# Shaping a minibinder against the CRISPR-associated protein Cas5

The target is Cas5/Cmx5/DevS, a type I-MYXAN CRISPR-associated protein from Synechococcaceae. The binding site spans several strands and their neighbouring loops, mixing hydrophobic side chains with charged ones.

Target sequence: MIQLQIEVPIACFRQSRAREFAETYLVPPPATVYGMLLALIGEWDRYRYTGTQLALALMSQPQQSTVIRTFRRFKSKDIGDPTNARPDYQQLLTDVQILVLVKGTLADQLEQAFDHPESIVRSGGLSLGESRDLVNAVTRVKDSLHSGQWLMQDQDGILTLPYWVDHVGSQGTRWRRYSLVSQVVSPSDPPELAWTEIQTA

Starting minibinder, 73 residues: SERERRALAAFREAFRKALEEDGDFDEEEREFLLRSHEEVMRQAVRAYARRGRDLNRLFSAGGRAFVRLLRGR

This is the structural model for those sequences.
């Protein structure tokens, strides 16, 4: 098992449901984190490490803001239509710190990459949703006790997050319900429900 | 603090330059975006100052990435 911390100064983890403006989840979805981990080792085949288990914890208290991100030009045929000036909004999070635990053969590849840091892909930055190039650091961490929030599977949870995406539209996307549960985070002892398996079914 | 103020100024300048280089924004649009994102930039600088990070290095290079975030790319 490898233990990583991801630091993102400004993020938008775009909710994948169709919306008129960019709303964010509070945490990156498991599928998004999986894609970032594959990019770290230069792996393009998303299927190669199915069966990987991920556990995520939010280790900061991000601030959420809604900003106007573009100047809309008039698009209405009706000259003077007040809706022609509609703003385009985006939700942003500041100070996102994520603990990531990885089990499986992907974890072995990640350990080898961090043992040889010259082999880690650094050009173009790491992608974590729309927060591309703003990932400040991905570091191996030691066991320590910190207050945080586990992303736990929860049938009654308010977070519906993808754990699998194949980029062929929504039909290949696999979803699960989660909640964020506040407690002491020990990276060596995550709750059983904090584990998500990366699988196509 | 003075370090935070300098880092915020560097971040704002990096963002302004990246908006100019992108070329899709006129001066009025750039000024609007700088103003509307001022608080987000300030929050990020303050959070990382509390963590003892190298603020100048972190935020002075982030302008192009911030423009990409705005455009959804």
């Amino acid at each position: 098992m490898i233990q990583l911390q991801i630091e993102v100064p400004i993020a938008c983890f775009r909710q994948s449901r169709a919306r008129e403006f960019a709303e964010t989840y509070l945490v990156p979805p498991p599928a998004t984190v999986y894609g970032m981990l594959l990019a770290l080792i230069g792996e393009w085949d998303r299927y190669r490490y199915t069966g990987t288990q991920l556990a995520l914890a939010l280790m900061s208290q991000p601030q959420q803001s809604t900003v106007i991100r573009t100047f809309r030009r008039f698009k209405s045929k009706d000259i003077g239509d007040p809706t022609n000036a509609r703003p385009d909004y985006q939700q942003l999070l500041t100070d996102v710190q994520i603990l990531v635990l990885v089990k499986g053969t992907l974890a072995d590849q990640l350990e080898q990459a961090f043992d040889h840091p010259e082999s880690i892909v650094r050009s173009g930055g790491l992608s974590l949703g729309e927060s591309r190039d703003l990932v400040n650091a991905v570091t191996r961490v030691k066991d320590s006790l910190h207050s945080g929030q586990w992303l736990m599977q929860d049938q009654d949870g308010i977070l519906t997050l993808p754990y699998w995406v194949d980029h062929v539209g929504s039909q290949g996307t696999r979803w699960r319900r989660y909640s964020l549960v506040s407690q002491v985070v020990s990276p060596s002892d995550p709750p059983e429900l904090a584990w998500t398996e990366i699988q196509t079914a | 603090s003075e370090r935070e103020r300098r880092a915020l100024a560097a971040f704002r300048e990096a963002f302004r330059k990246a908006l100019e280089e992108d070329g899709d924004f006129d001066e009025e649009e750039r000024e609007f975006l700088l103003r509307s994102h001022e608080e987000v930039m300030r929050q990020a600088v303050r959070a990382y100052a509390r963590r003892g990070r190298d603020l100048n290095r972190l935020f002075s290079a982030g302008g192009r990435a911030f423009v990409r975030l705005l455009r959804g790319r």

All structures and binding effects described here are inferred by computation, not observed in experiments.

The binder engages mainly through helices 2 and 3. Helix 2 runs from target F71, past V67 and L92, to D95, while helix 3 lies against target I10 and D133. Each trial makes one or two swaps in the binder and is judged against the current lead, initially the starting design.

## Along helix 2 and across to helix 3

Trial 1. If R51K+F59N is made, the binder is predicted to bind about equally well. Lysine keeps the arginine's salt bridge to target D95 but gives up target Q97, and binder F59 was only grazing target P9. The pose shifts, trading some contacts for others. A positive charge at 51 may be enough, but neither swap is kept.

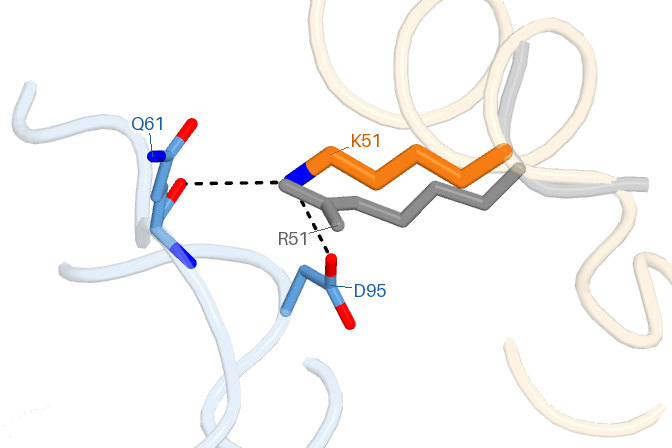
R51K near target Q61 and D95, with the old binder laid onto the new pose, the old side chain gray, the new one orange and target residues blue. The close-ups each come from a single predicted structure, whose polar contacts are dashed; the discussion ignores those that don't recur across predictions.

Trial 2. Once E29D+H37Q is introduced, the binder becomes a weaker one in the model. Both new residues keep their old partners, target F71 and V67 respectively, and the glutamine adds a hydrogen bond to the backbone of target I68. Helix 3, meanwhile, loses touch with target D133 and E130. An extra hydrogen bond is no guarantee of improvement, and the contacts leave the cause unclear.

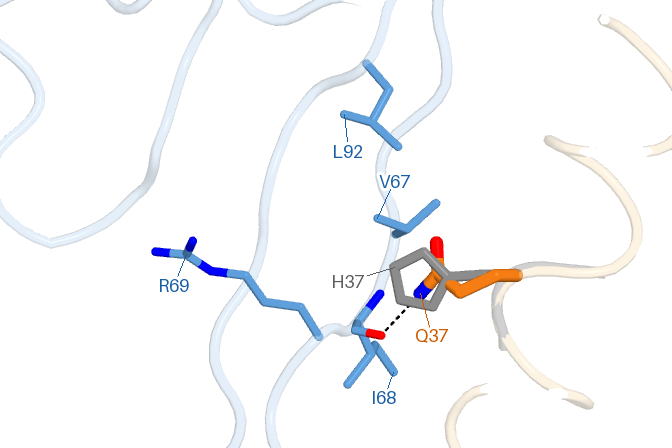
H37Q with target V67, I68, R69 and L92.

Trial 3. The A47Y+L69F variant is predicted to be far less able to bind. In the lead, binder A47 sits against target D95, and binder L69 nestles among target I10, L92 and E130. The variant cannot be placed reliably, so there are no new contacts to interpret. Either ring might be too bulky for its spot.

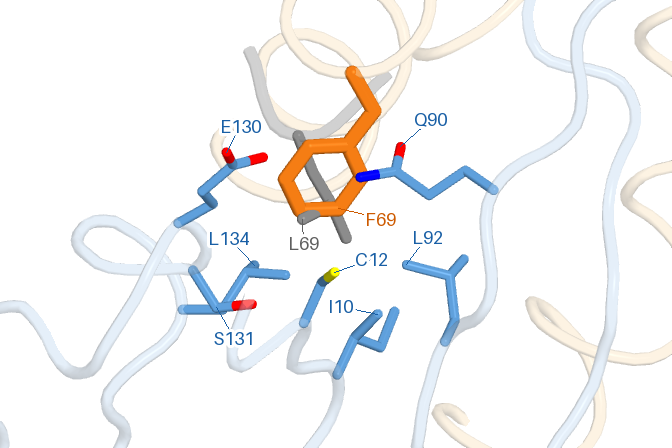
L69F with surrounding target residues, including I10, Q90, L92 and E130.

Trial 4. If L33M+R51V is applied, predicted binding goes down. Methionine at 33 trades target R69 for F71. Valine at 51 cannot form the salt bridge to target D95 and scarcely reaches Q97. Since lysine was tolerated there, the missing charge is my suspect, though the methionine may contribute.

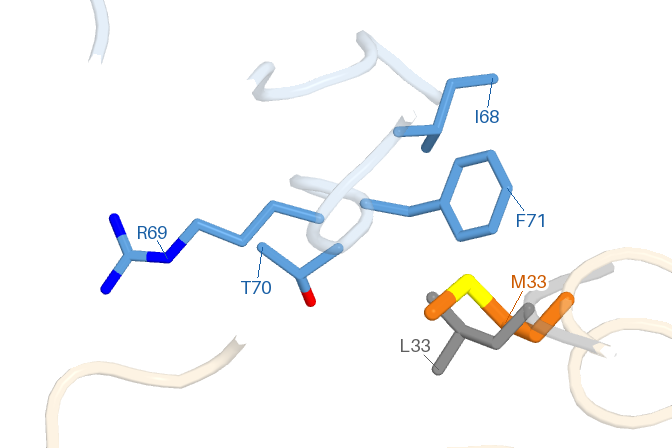
L33M beside target I68, R69, T70 and F71.

## Helix 3 and its partners on helix 2

Trial 5. Binding-wise, the E29W+L69Y variant is predicted to be severely impaired. Tryptophan meets target F71, as the glutamate did. Tyrosine at 69 keeps target L92 but leaves I10 and loses the backbone hydrogen bond to Q90, reaching instead to R132 and D133. It hydrogen bonds to target D133, while binder A65 and R68 lose that partner. Together with trial 3, this suggests that a ring fits poorly at 69, although neither trial isolates it.

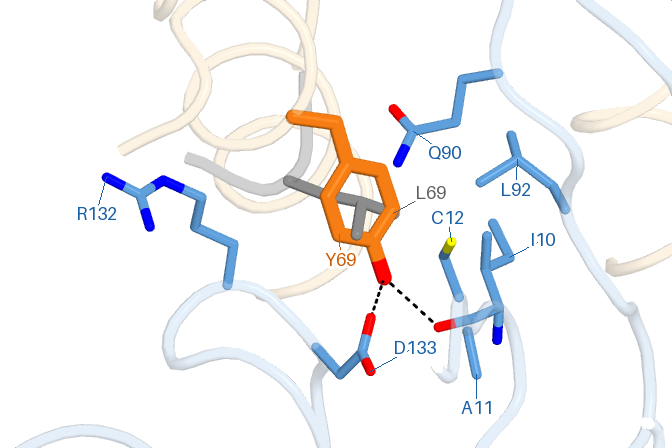
L69Y among target residues including I10, L92, R132 and D133.

Trial 6. If L58T is made, the binder is expected to bind about as well as the lead, and the swap is not retained. The smaller, more polar threonine still rests against target N136. Helix 3 sheds the same contacts with target D133 and E130 as in trial 2, so their loss alone probably does not explain that earlier drop.

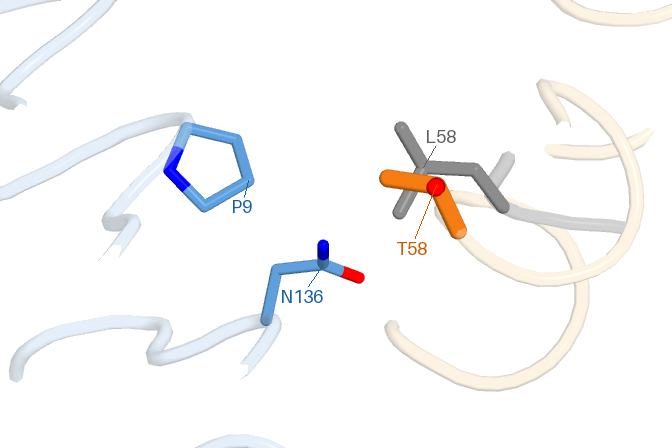
L58T near target P9 and N136.

Trial 7. Once H37M+L70Q is introduced, the design becomes a weaker predicted binder. Methionine at 37 keeps target V67 and adds L92. Glutamine at 70 stays against target R69 but loses the backbone hydrogen bond to it, and neighbouring binder L69 lets go of target Q90 and L92. The end of helix 3 may be less well seated.

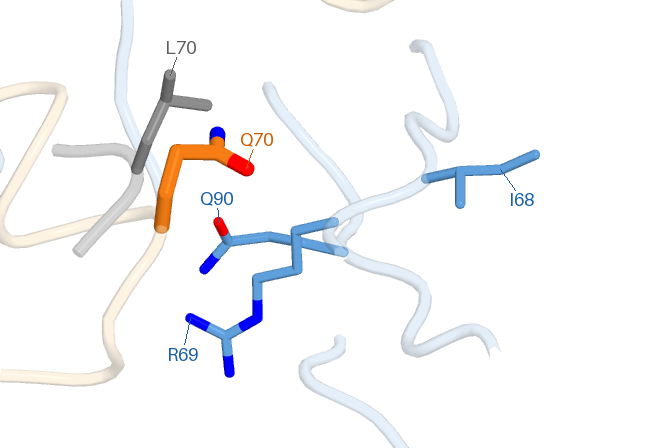
L70Q with target I68, R69 and Q90.

Trial 8. The R51I+L70M variant is predicted to leave the binder much less able to bind. Isoleucine forfeits the salt bridge to target D95, and although binder R50 picks one up, that does not rescue the design. Methionine at 70 loses the same backbone hydrogen bond as glutamine did, and binder L69 again parts from target Q90 and L92. Either swap could be responsible.

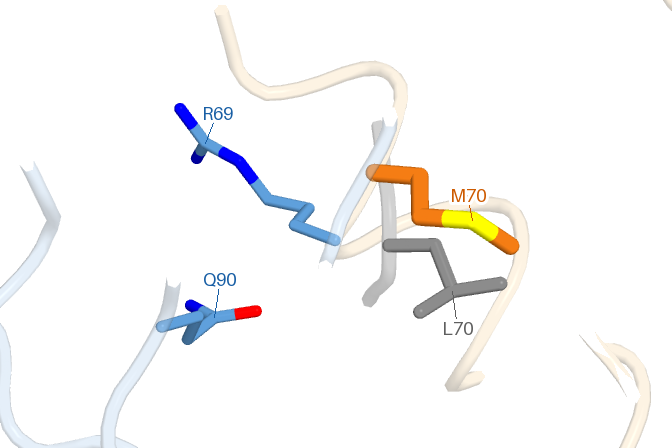
L70M beside target R69 and Q90.

## Helix 2 from target F71 to D95

Trial 9. If L33Y+H37F is applied, computed binding goes up, and this becomes the current lead. The leucine at 33 touched only target R69. Tyrosine lies against both R69 and F71 and hydrogen bonds to their backbone, using its ring and its hydroxyl. Phenylalanine at 37 offers target V67 a more hydrophobic face than histidine did, and binder R50 gains a salt bridge to target D95. The swaps share the credit. Binder L69 loses its hydrogen bond to target Q90 and its contact with L92 here too, so those losses need not be decisive.

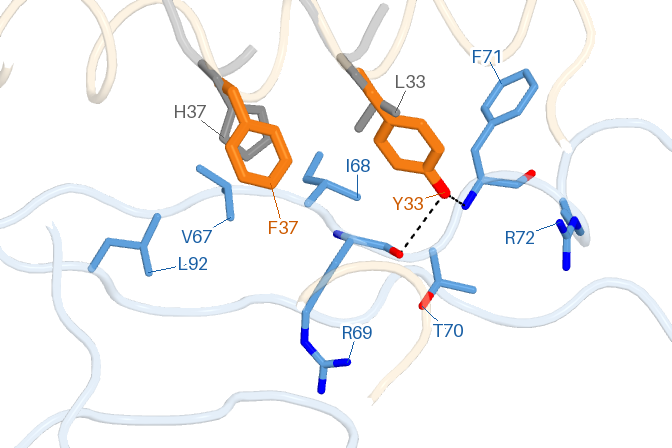
L33Y+H37F along target V67 to R72, with L92 nearby.

Trial 10. Binding-wise, the R51L variant is modelled as heavily impaired. Leucine only brushes target D95 and Q97, where arginine made a salt bridge to the first and leaned on the second. This lone swap isolates position 51. With valine and isoleucine also appearing in poorer designs and lysine tolerated, I infer that the positive charge is what matters.

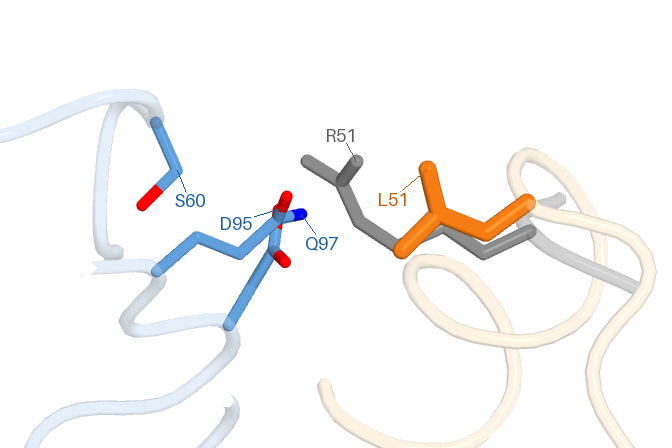
R51L facing target S60, D95 and Q97.

Trial 11. If Y33V+Q43K is made, the binder is predicted to bind worse. Valine is too short to stay in contact with the target, so the tyrosine's hold on target R69 and F71 disappears. Lysine at 43 remains against target Q63 and T94, exchanging a hydrogen bond to T94 for bonds to S65 and the backbone of Q64. Losing the tyrosine is the likelier cause.

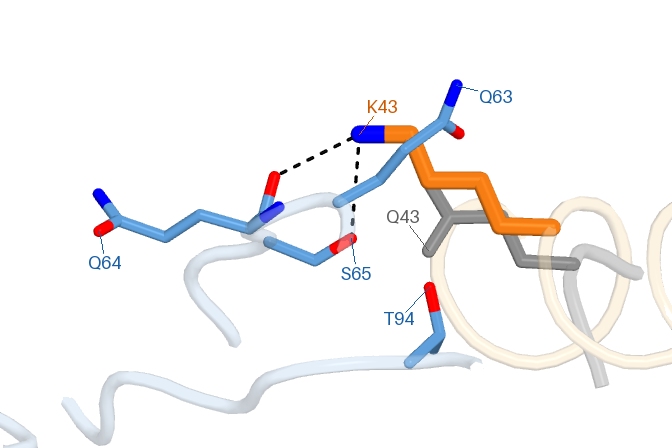
Q43K with target Q63, Q64, S65 and T94.

Trial 12. Once Q43N+A65Y is introduced, the design becomes a tighter predicted binder and takes over as the current lead. The shorter asparagine still touches target Q63 and T94 but drops the hydrogen bond to T94. On helix 3, alanine at 65 was hardly reaching target L134, whereas tyrosine spans I10, R132 and D133 and hydrogen bonds to D133. Binder D26 also gains a salt bridge to target R73, while binder F11 and A44 slip off target I10. Filling the space at 65 is an appealing explanation, but the swaps are not tested apart.

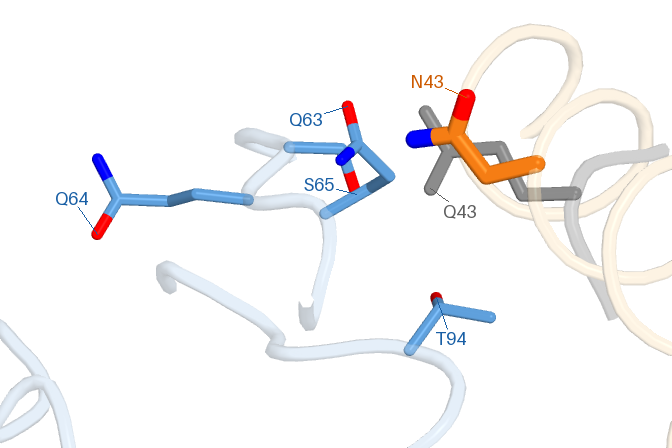
Q43N with target Q63, Q64, S65 and T94.

Trial 13. The A49I variant is predicted to be better able to bind, and it is carried forward as the current lead. Neither alanine nor isoleucine at this helix 2 position makes lasting contact with the target, and the only contact changes elsewhere are losses. The interface therefore does not explain the gain. Better packing within the binder is possible, but that is speculation.

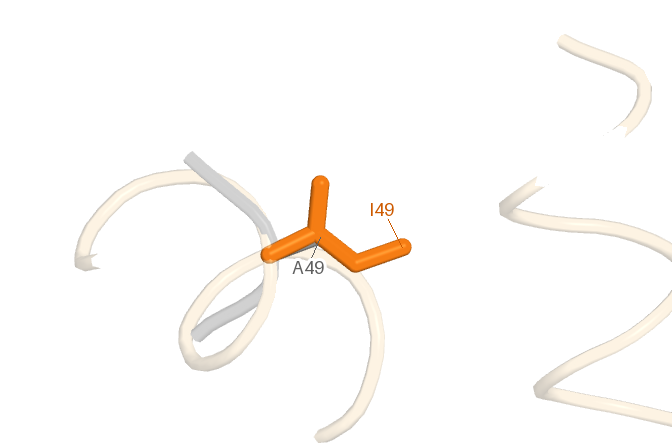
A49I, with no target residue close enough to be drawn.

## Around target I10, F71 and D95

Trial 14. If F66N+L69M is applied, expected binding falls steeply. Binder F66 covers target I10, which the small, polar asparagine hardly reaches. Methionine at 69 keeps target Q90 and L92 and makes a backbone hydrogen bond to target R69, but loses R132. Stripping hydrophobic cover from I10 is plausibly costly, though every design that replaces binder L69 also fares badly.

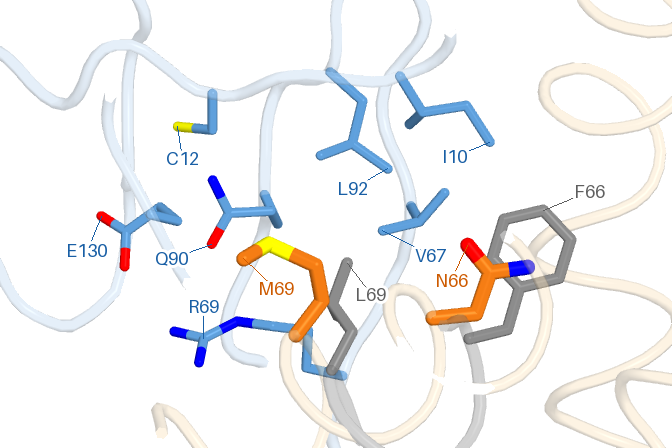
F66N+L69M among target residues including I10, R69, Q90 and L92.

Trial 15. Binding-wise, the F32M+R68Q variant is essentially unchanged in the prediction, so the current lead stands. Methionine takes over the phenylalanine's contacts with target I68 and F71, suggesting that a flexible hydrophobic chain can serve here. Glutamine at 68 largely withdraws from target R132, and the salt bridges from binder D26 and E28 to target R73 vanish, with little apparent net cost.

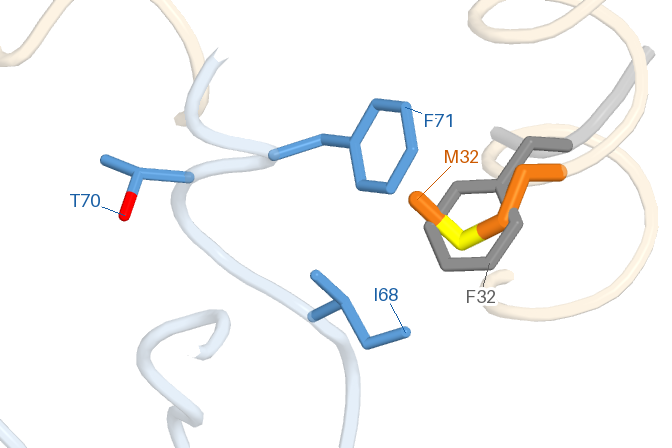
F32M against target I68, T70 and F71.

Trial 16. If A44L+R50I is made, the binder is expected to bind worse. Leucine at 44 makes fuller contact with target I10 and T94 than alanine did. Isoleucine at 50, however, leaves the target, and the salt bridges to target D95 from binder R50 and R51 are both lost, although binder R53 forms one. Disturbed charge pairing probably outweighs the added packing, though the leucine might itself shift the helix.

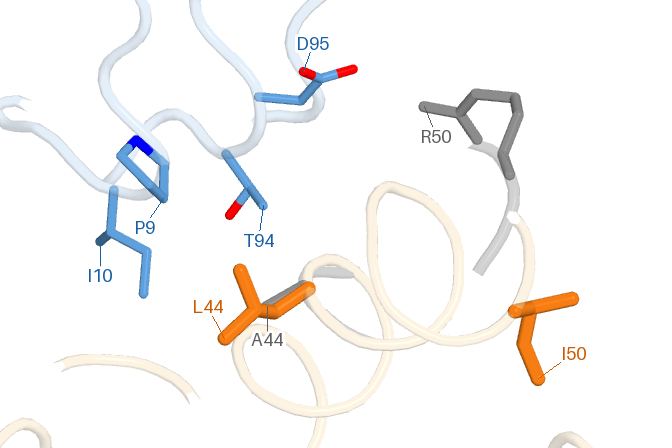
A44L+R50I near target P9, I10, T94 and D95.

## The assembled interface

The best design overall is the lead from trial 13, carrying L33Y+H37F+Q43N+A49I+A65Y. It is predicted to bind far better than the starting design, and its interface is modelled with confidence.

Final sequence: SERERRALAAFREAFRKALEEDGDFDEEEREFYLRSFEEVMRNAVRAYIRRGRDLNRLFSAGGRYFVRLLRGR

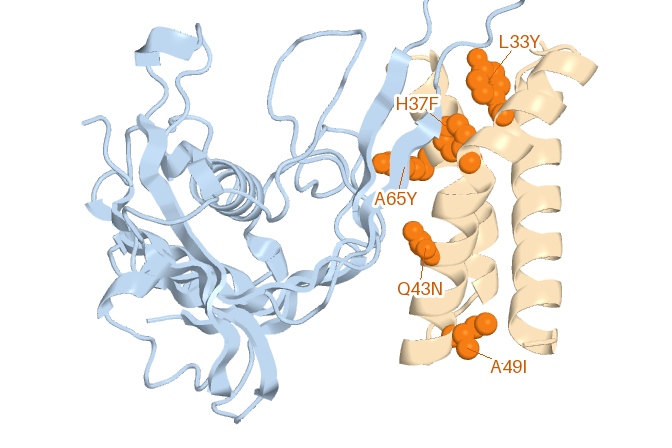
The whole final complex, with the target pale blue, the binder pale orange and the side chains that differ from the start as orange spheres.

The predictions favor a positive side chain at binder position 51, facing target D95. This is the best-supported requirement: arginine is retained, lysine appears tolerable, and branched hydrophobic residues are best avoided. Binder R50 shares that partner and seems worth keeping.

Along helix 2, they favor tyrosine at 33 to reach the backbone of target R69 and F71, together with phenylalanine at 37 against target V67. Position 32 accepts phenylalanine or methionine over target I68 and F71. Asparagine at 43 and tyrosine at 65 are favored as a pair, the tyrosine linking target I10 to D133, and isoleucine at 49 helps for reasons the contacts do not reveal.

At the end of helix 3, the predictions favor keeping binder F66 on target I10, binder L69 against target Q90 and L92, and binder L70 against target R69. Rings or methionine at 69, asparagine at 66, and glutamine or methionine at 70 all appear in poorer designs, though always alongside another swap. Binder positions 58, 59 and 68 look more forgiving.